Interviewer: How does a binder cover a largely greasy helical surface while accommodating a tyrosine and the charges around it? Our target is a RelA/SpoT family protein from unclassified Candidatus Accumulibacter.

The target sequence is MLAPYGVQAQIIGYLHDVVEDTVVSKDDVHARFGPFIGECVGLLTDAPAATRAERKARTHARLASVRSGPAELALVVKAADRLANVRSCVADCRQVLWHTYRCEHPAFRDAVYRAGLCDPLWCELDSLLAPADIPATHV

The starting 63-residue minibinder is MKKKKLKKKERFEEKKESLAESFKEIKEQLEKSDKSREEKEEELRELREAMEWALDPMWKAIQ

Co-folded model of the target and the binder:
Amino acid sequence: MLAPYGVQAQIIGYLHDVVEDTVVSKDDVHARFGPFIGECVGLLTDAPAATRAERKARTHARLASVRSGPAELALVVKAADRLANVRSCVADCRQVLWHTYRCEHPAFRDAVYRAGLCDPLWCELDSLLAPADIPATHV
Amino acid sequence: MKKKKLKKKERFEEKKESLAESFKEIKEQLEKSDKSREEKEEELRELREAMEWALDPMWKAIQ
Repeated sequence: MLAPYGVQAQIIGYLHDVVEDTVVSKDDVHARFGPFIGECVGLLTDAPAATRAERKARTHARLASVRSGPAELALVVKAADRLANVRSCVADCRQVLWHTYRCEHPAFRDAVYRAGLCDPLWCELDSLLAPADIPATHV
Repeated sequence: MKKKKLKKKERFEEKKESLAESFKEIKEQLEKSDKSREEKEEELRELREAMEWALDPMWKAIQ
């Protein structure tokens, strides 16, 4: 999925999965792989907050603040991570989770999408989460 | 215990195979790029090091 976006995207995606799945921390990643890869993995990792709703809002605000430049690679990885989860969700017929992703999609897209950055990933993601039978202009 | 350990080995090997496929795919894409030979070698080294660095934590995390 990330191969078209280069070696650093693959490293960031892999290390993000390692941080989520193991005792390895984002600080361990920063120390071993340097500030750029550490920053990107940090952008993918939720920040603590006082409430659950504030935590989600902080994550989206942080990703939305990413400007044109190298850190956009974190946005590519974030989109790919969501797409992988949605693909798995659809393949496993997990309707409750699929509905959750569909409800989250507008806010997630507003924060993470950048035209021209990884449009093929977004084309598939939009398609997998689109309403099944009613165009938006009809309703 | 023995069932868990056998299933754990199988899951770990699957992860290693997935990493090997990812490495091959990235190498193919990198060879198509306009990057210098030195840049290509450095990027592949960095990717290999990242993959190897986390193998032990990944093994330990598998249930």

Designer: It approaches with two helices. Every structure and binding effect here is a model's prediction, with nothing measured. Each round changes the current lead, the best binder so far.

Interviewer: What does L47Y do to affinity? That second-helix leucine rests against the target's Q10 and I11.

Designer: Predicted affinity falls sharply, so leucine stays. No reliable bound arrangement emerges; perhaps tyrosine is too bulky here.

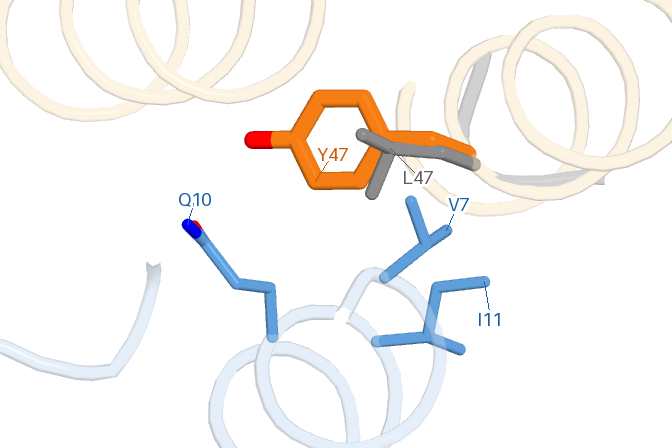
L47Y beside target V7, Q10 and I11, with the old side chain gray, the new orange and target residues blue. Here and below, any dashes link polar atoms that lie close in one sampled model; some don't hold up in repeat predictions, and the text doesn't count them.

Interviewer: Is Q29H/E49D likely to strengthen binding? The first-helix glutamine touches target A3, and the second-helix glutamate forms a salt bridge with target R32.

Designer: Yes, likely, and this becomes the current lead. Histidine covers target A3 and P4, while aspartate loses the bridge. The ring's added packing may help, but neither change is isolated.

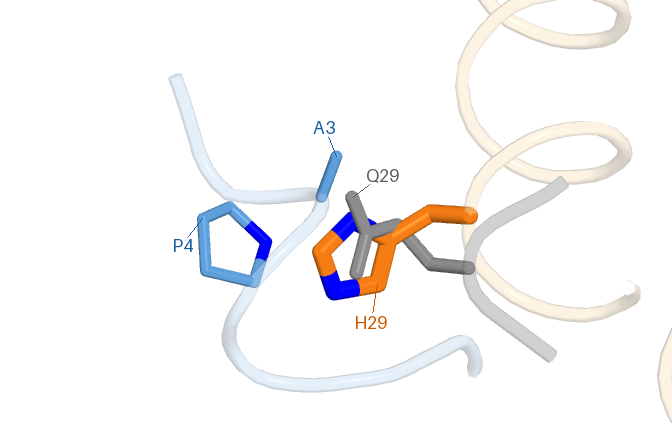
Q29H beside target A3 and P4.

Interviewer: Does P57V/M58K, late in the second helix, damage binding? Proline contacts target T22 and V24, and methionine target Y14.

Designer: It doesn't; predicted binding improves, and both carry forward. Valine adds target V18, lysine pairs with target D17, and hydrogen bonding to target Y14 shifts to the binder's first helix. Nonpolar coverage and charge pairing could both contribute.

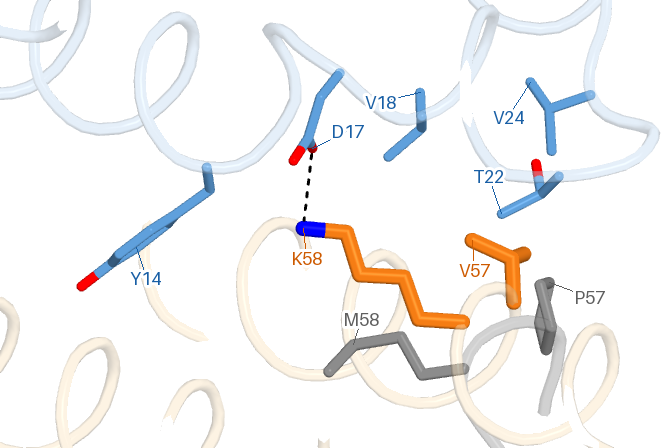
P57V/M58K beside target Y14, D17, V18, T22 and V24.

Interviewer: Evaluate L47A. The leucine now meets target V7, Q10 and Y14.

Designer: Computed affinity hardly moves, so the current lead stands. Alanine only grazes the target, while binder S22 gains hydrogen bonds to target Q10, possibly compensating.

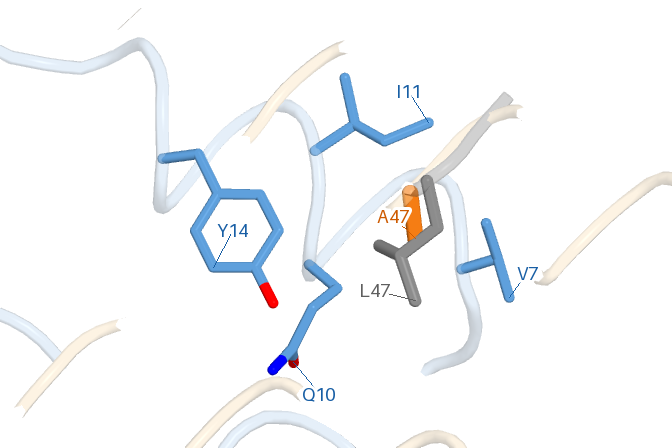
L47A beside target V7, Q10, I11 and Y14.

Interviewer: Should I26F/L30M, in the first helix, strengthen binding? Isoleucine covers target A3, G6 and V7; leucine skims that valine.

Designer: No, it is predicted neutral and isn't kept. Phenylalanine adds target Q10, methionine finds no lasting contact, and losses elsewhere may cancel any gain.

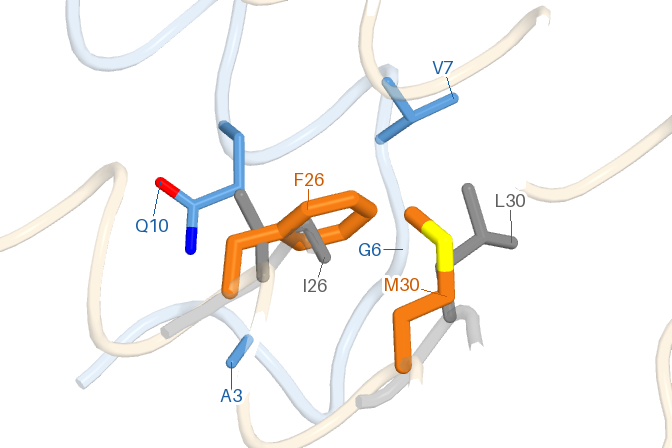
I26F/L30M beside target A3, G6, V7 and Q10.

Interviewer: Assess whether E43V/E46W damages binding. In the binder's second helix, E43 leans on target V7 and E46 brushes target I11.

Designer: It does; modelled binding suffers badly, and both are dropped. Valine makes little contact, while tryptophan reaches target L15, R32 and F33. The first helix loses its hydrogen bonds to target Y14, suggesting a displaced binder.

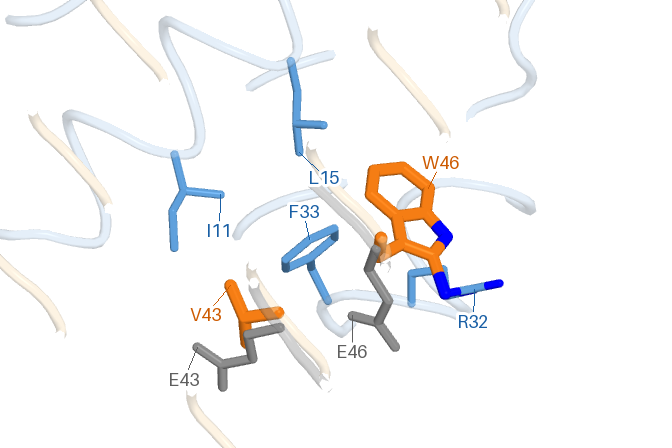
E43V/E46W beside target I11, L15, R32 and F33, with the old binder overlaid on the new pose.

Interviewer: How does E25Q/A54V affect affinity? The first-helix glutamate hydrogen-bonds to target M1's backbone; the second-helix alanine touches target Y14.

Designer: No discernible effect is predicted, so neither stays. Glutamine keeps the bond and valine adds target L15, but binder V57 loses packing, perhaps an even trade.

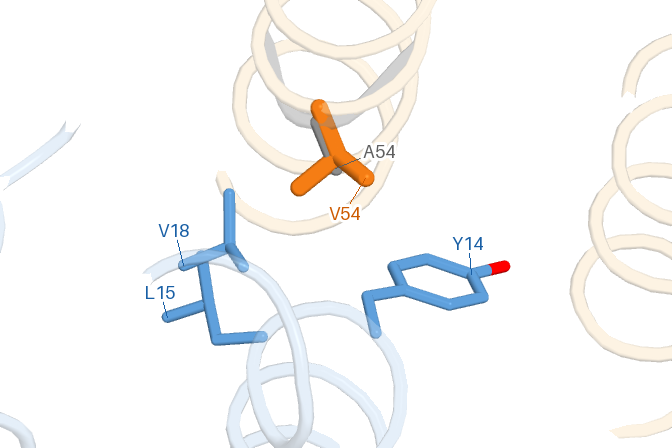
A54V beside target Y14, L15 and V18.

Interviewer: Is S22M/E43Y likely to strengthen binding? The first-helix serine hydrogen-bonds to target Y14, and the glutamate contacts target V7.

Designer: No, it is predicted to weaken it greatly and is discarded. The binder cannot be placed with confidence. Losing serine's hydroxyl or adding bulk at either position could be responsible.

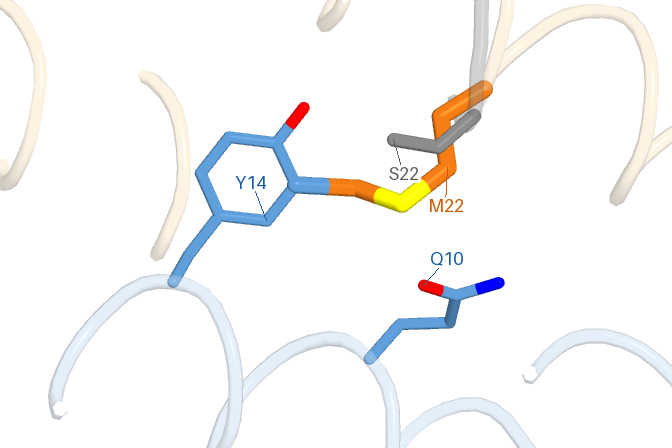
S22M beside target Q10 and Y14.

Interviewer: Does E46L/L47A damage binding? The glutamate skims target I11; the leucine lies against target V7, Q10 and Y14.

Designer: It doesn't; expected binding is stable, and the current lead remains. Both new side chains touch only lightly, suggesting neither original is essential.

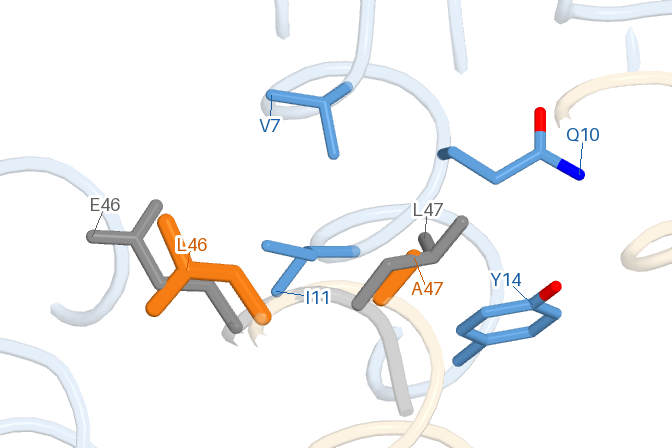
E46L/L47A beside target V7, Q10, I11 and Y14.

Interviewer: Evaluate E43R/A50V. The glutamate meets target V7, and the alanine, two turns along, sits against target I11 and F33.

Designer: Predicted affinity decreases, so both are dropped. Arginine retains the contact, but valine trades target F33 for Y14 and L15. Some hydrogen bonds to that tyrosine disappear, possibly through crowding.

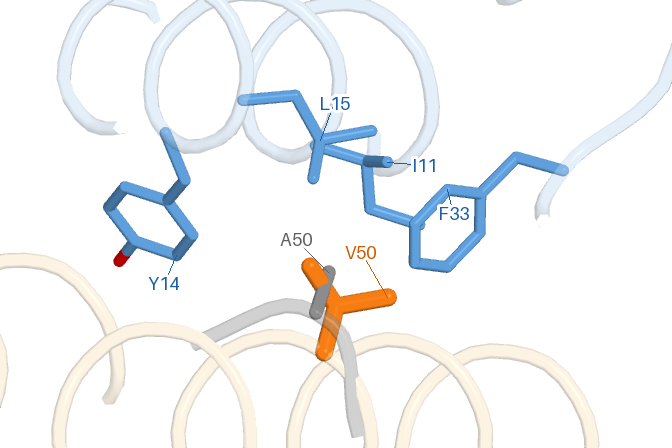
A50V beside target I11, Y14, L15 and F33.

Interviewer: Is L19D likely to strengthen binding? This first-helix leucine contacts target Y14 and hydrogen-bonds to it through the binder's backbone.

Designer: Yes, the model favors it, making it the current lead. Aspartate keeps the same contacts, so they don't explain the gain.

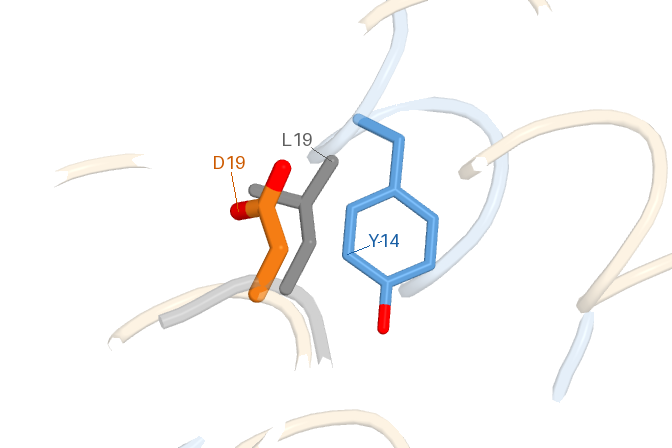
L19D beside target Y14.

Interviewer: Assess whether K15S/E46F damages binding. The first-helix lysine grazes target H16, and the glutamate target I11.

Designer: It does; computed binding suffers, and neither is kept. Serine has no stable partner, while phenylalanine settles against target I11 and F33. Either the lost positive charge or the ring's bulk might outweigh that packing.

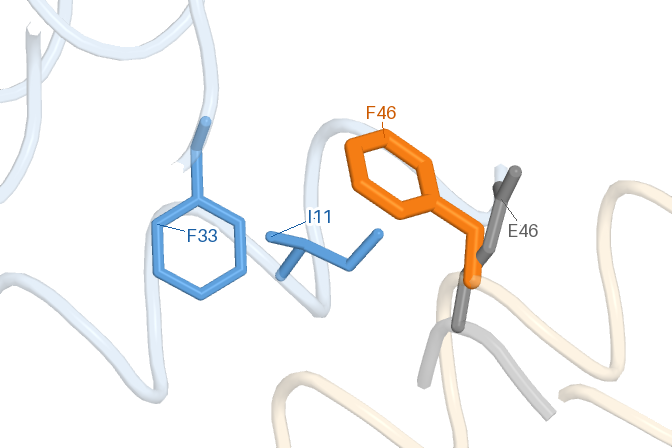
E46F beside target I11 and F33.

Interviewer: What is the effect of D19P/A61L? The aspartate packs and backbone-bonds with target Y14; the alanine, near the binder's end, touches target T22.

Designer: Predicted affinity drops steeply, and the pair is rejected. There is no dependable pose. Proline may disrupt the first helix, though leucine could share the blame.

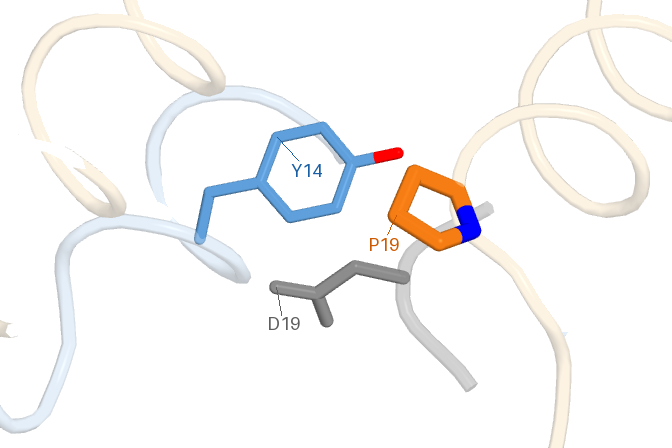
D19P beside target Y14, with the variant overlaid on the earlier design's pose.

Interviewer: Should W53F strengthen binding? This second-helix tryptophan lies among target L15, V24, R32 and F33.

Designer: No, it is predicted neutral, so tryptophan stays. Phenylalanine reaches the same residues, suggesting a smaller ring suffices.

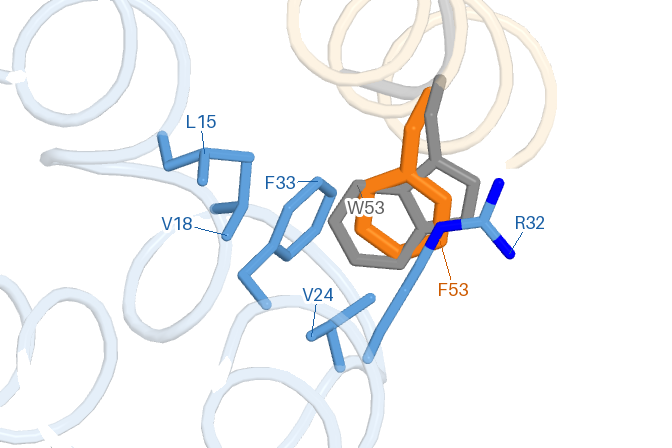
W53F beside target L15, V18, V24, R32 and F33.

Interviewer: Does F23I damage binding? This first-helix phenylalanine's backbone hydrogen-bonds to target Y14.

Designer: It does; modelled binding suffers severely, so phenylalanine remains. Isoleucine touches the tyrosine, but that bond and binder S22's both vanish. Branching near the backbone may alter how the helix sits.

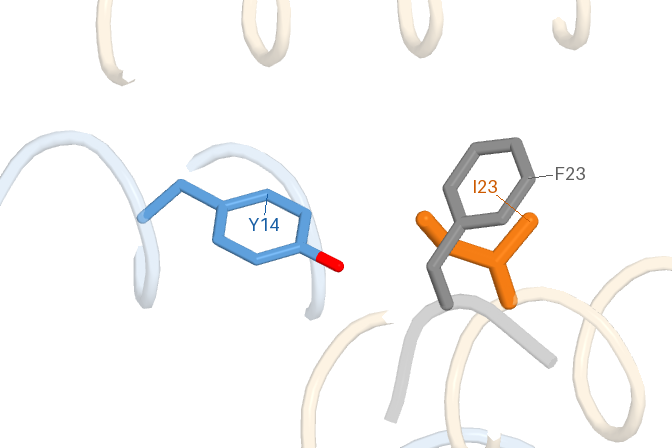
F23I beside target Y14.

Interviewer: Evaluate A54L/A61V. The first alanine now brushes target Y14, L15 and V18; the second contacts target T22.

Designer: Expected affinity decreases greatly, so both alanines stay. Leucine presses on target Y14 and V18, valine keeps its partner, and binder F23 loses its hydrogen bond. Leucine may wedge the surfaces apart, though its effect isn't isolated.

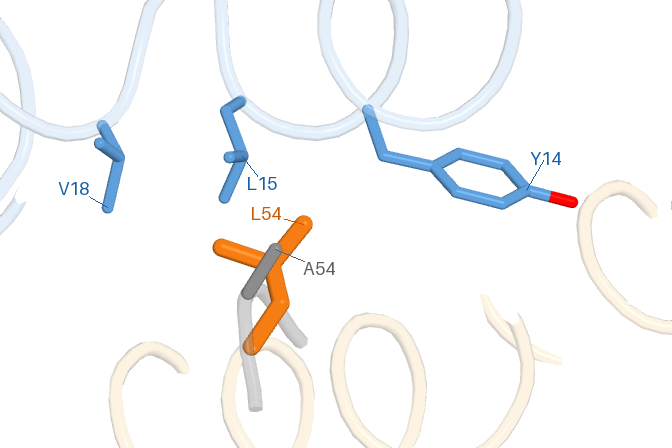
A54L beside target Y14, L15 and V18.

Interviewer: Is I26F/L47A likely to strengthen binding? Isoleucine covers target A3, G6, V7 and Q10; leucine meets target V7, Q10 and Y14.

Designer: Yes, a gain is predicted, and this becomes the current lead. Phenylalanine keeps those partners, alanine touches lightly, and binder S22 switches its hydrogen bond from target Y14 to Q10. Each change appeared in neutral rounds, so alanine may make room for the ring, although the current lead has also changed since then.

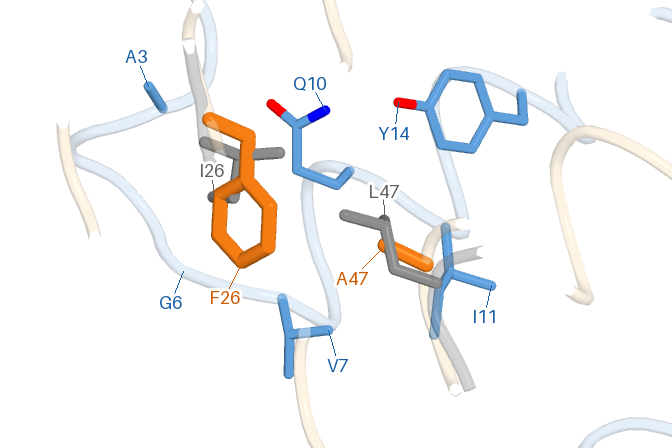
I26F/L47A beside target A3, G6, V7, Q10, I11 and Y14.

Interviewer: Does V57A/K58R damage binding? Valine contacts target T22 and V24; lysine bridges to target D17 and touches target T22.

Designer: It doesn't; predicted binding holds steady, and the current lead stands. Alanine loses target V24, while arginine keeps the bridge and bonds to target Y14's backbone, perhaps balancing the loss.

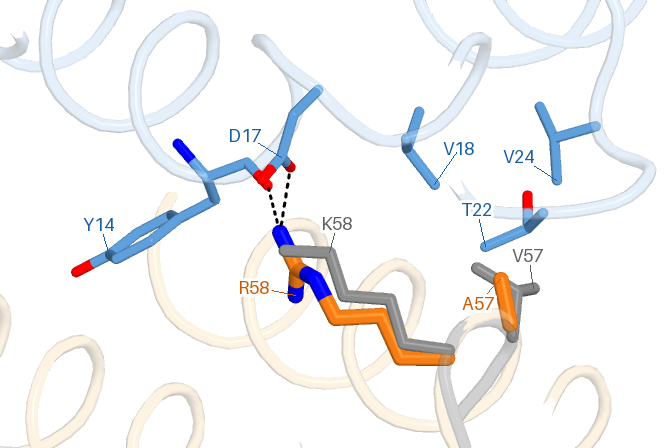
V57A/K58R beside target Y14, D17, V18, T22 and V24.

Interviewer: What does W53F do to affinity in this background? Tryptophan still meets target L15, V24, R32 and F33.

Designer: No discernible effect is computed, and it isn't adopted. Phenylalanine preserves those contacts, so either aromatic seems to suit this patch.

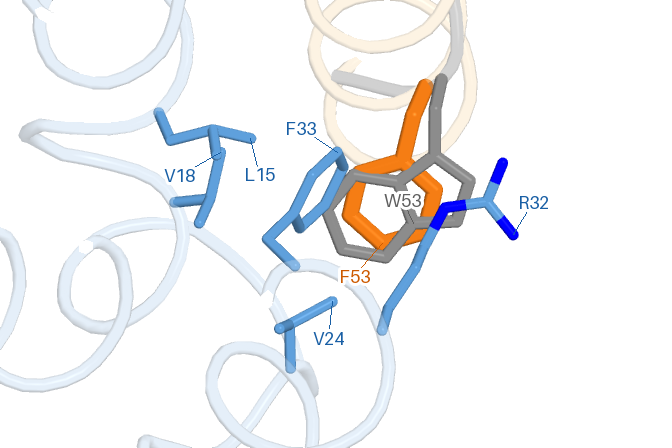
W53F beside target L15, V18, V24, R32 and F33.

Interviewer: Which design is best overall?

Designer: The one carrying L19D/I26F/Q29H/L47A/E49D/P57V/M58K. It is predicted to bind far better than the start, with a confidently modelled interface.

Its sequence is MKKKKLKKKERFEEKKESDAESFKEFKEHLEKSDKSREEKEEELREARDAMEWALDVKWKAIQ

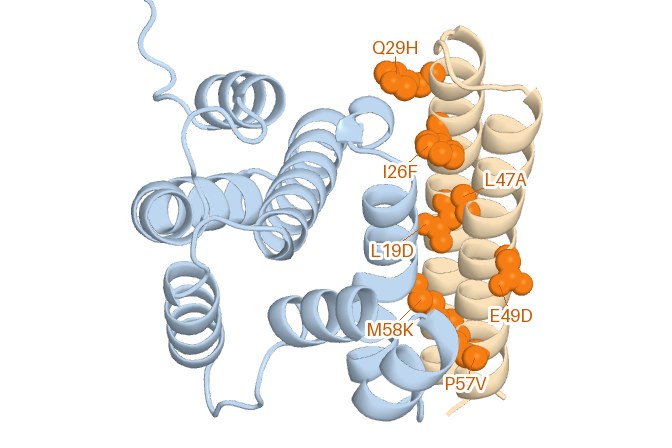
The final complex, with the target pale blue, the binder pale orange and side chains that differ from the start as orange spheres.

Interviewer: What does this target want from a binder?

Designer: On the binder's first helix, the predictions favor phenylalanine at 26 over target A3, G6, V7 and Q10, together with a small alanine at 47 on the second. They favor aspartate at 19 and keeping phenylalanine at 23, both beside target Y14. Serine at 22 offers a hydrogen bond to target Q10, and histidine at 29, which arrived with aspartate at 49, covers target A3 and P4.

On the second helix, they favor an aromatic at 53 against target L15, V24, R32 and F33, with small side chains at 50 and 54. Valine at 57, over target T22 and V24, does well alongside a positive charge at 58 facing target D17.

They disfavor tyrosine at 47 and isoleucine at 23. Less certainly, because these came in pairs, they warn against proline at 19, methionine at 22, replacing glutamate at 43, aromatics at 46, valine at 50, leucine at 54 and enlarging 61. Added bulk often fares poorly where the first helix loses hydrogen bonds to target Y14.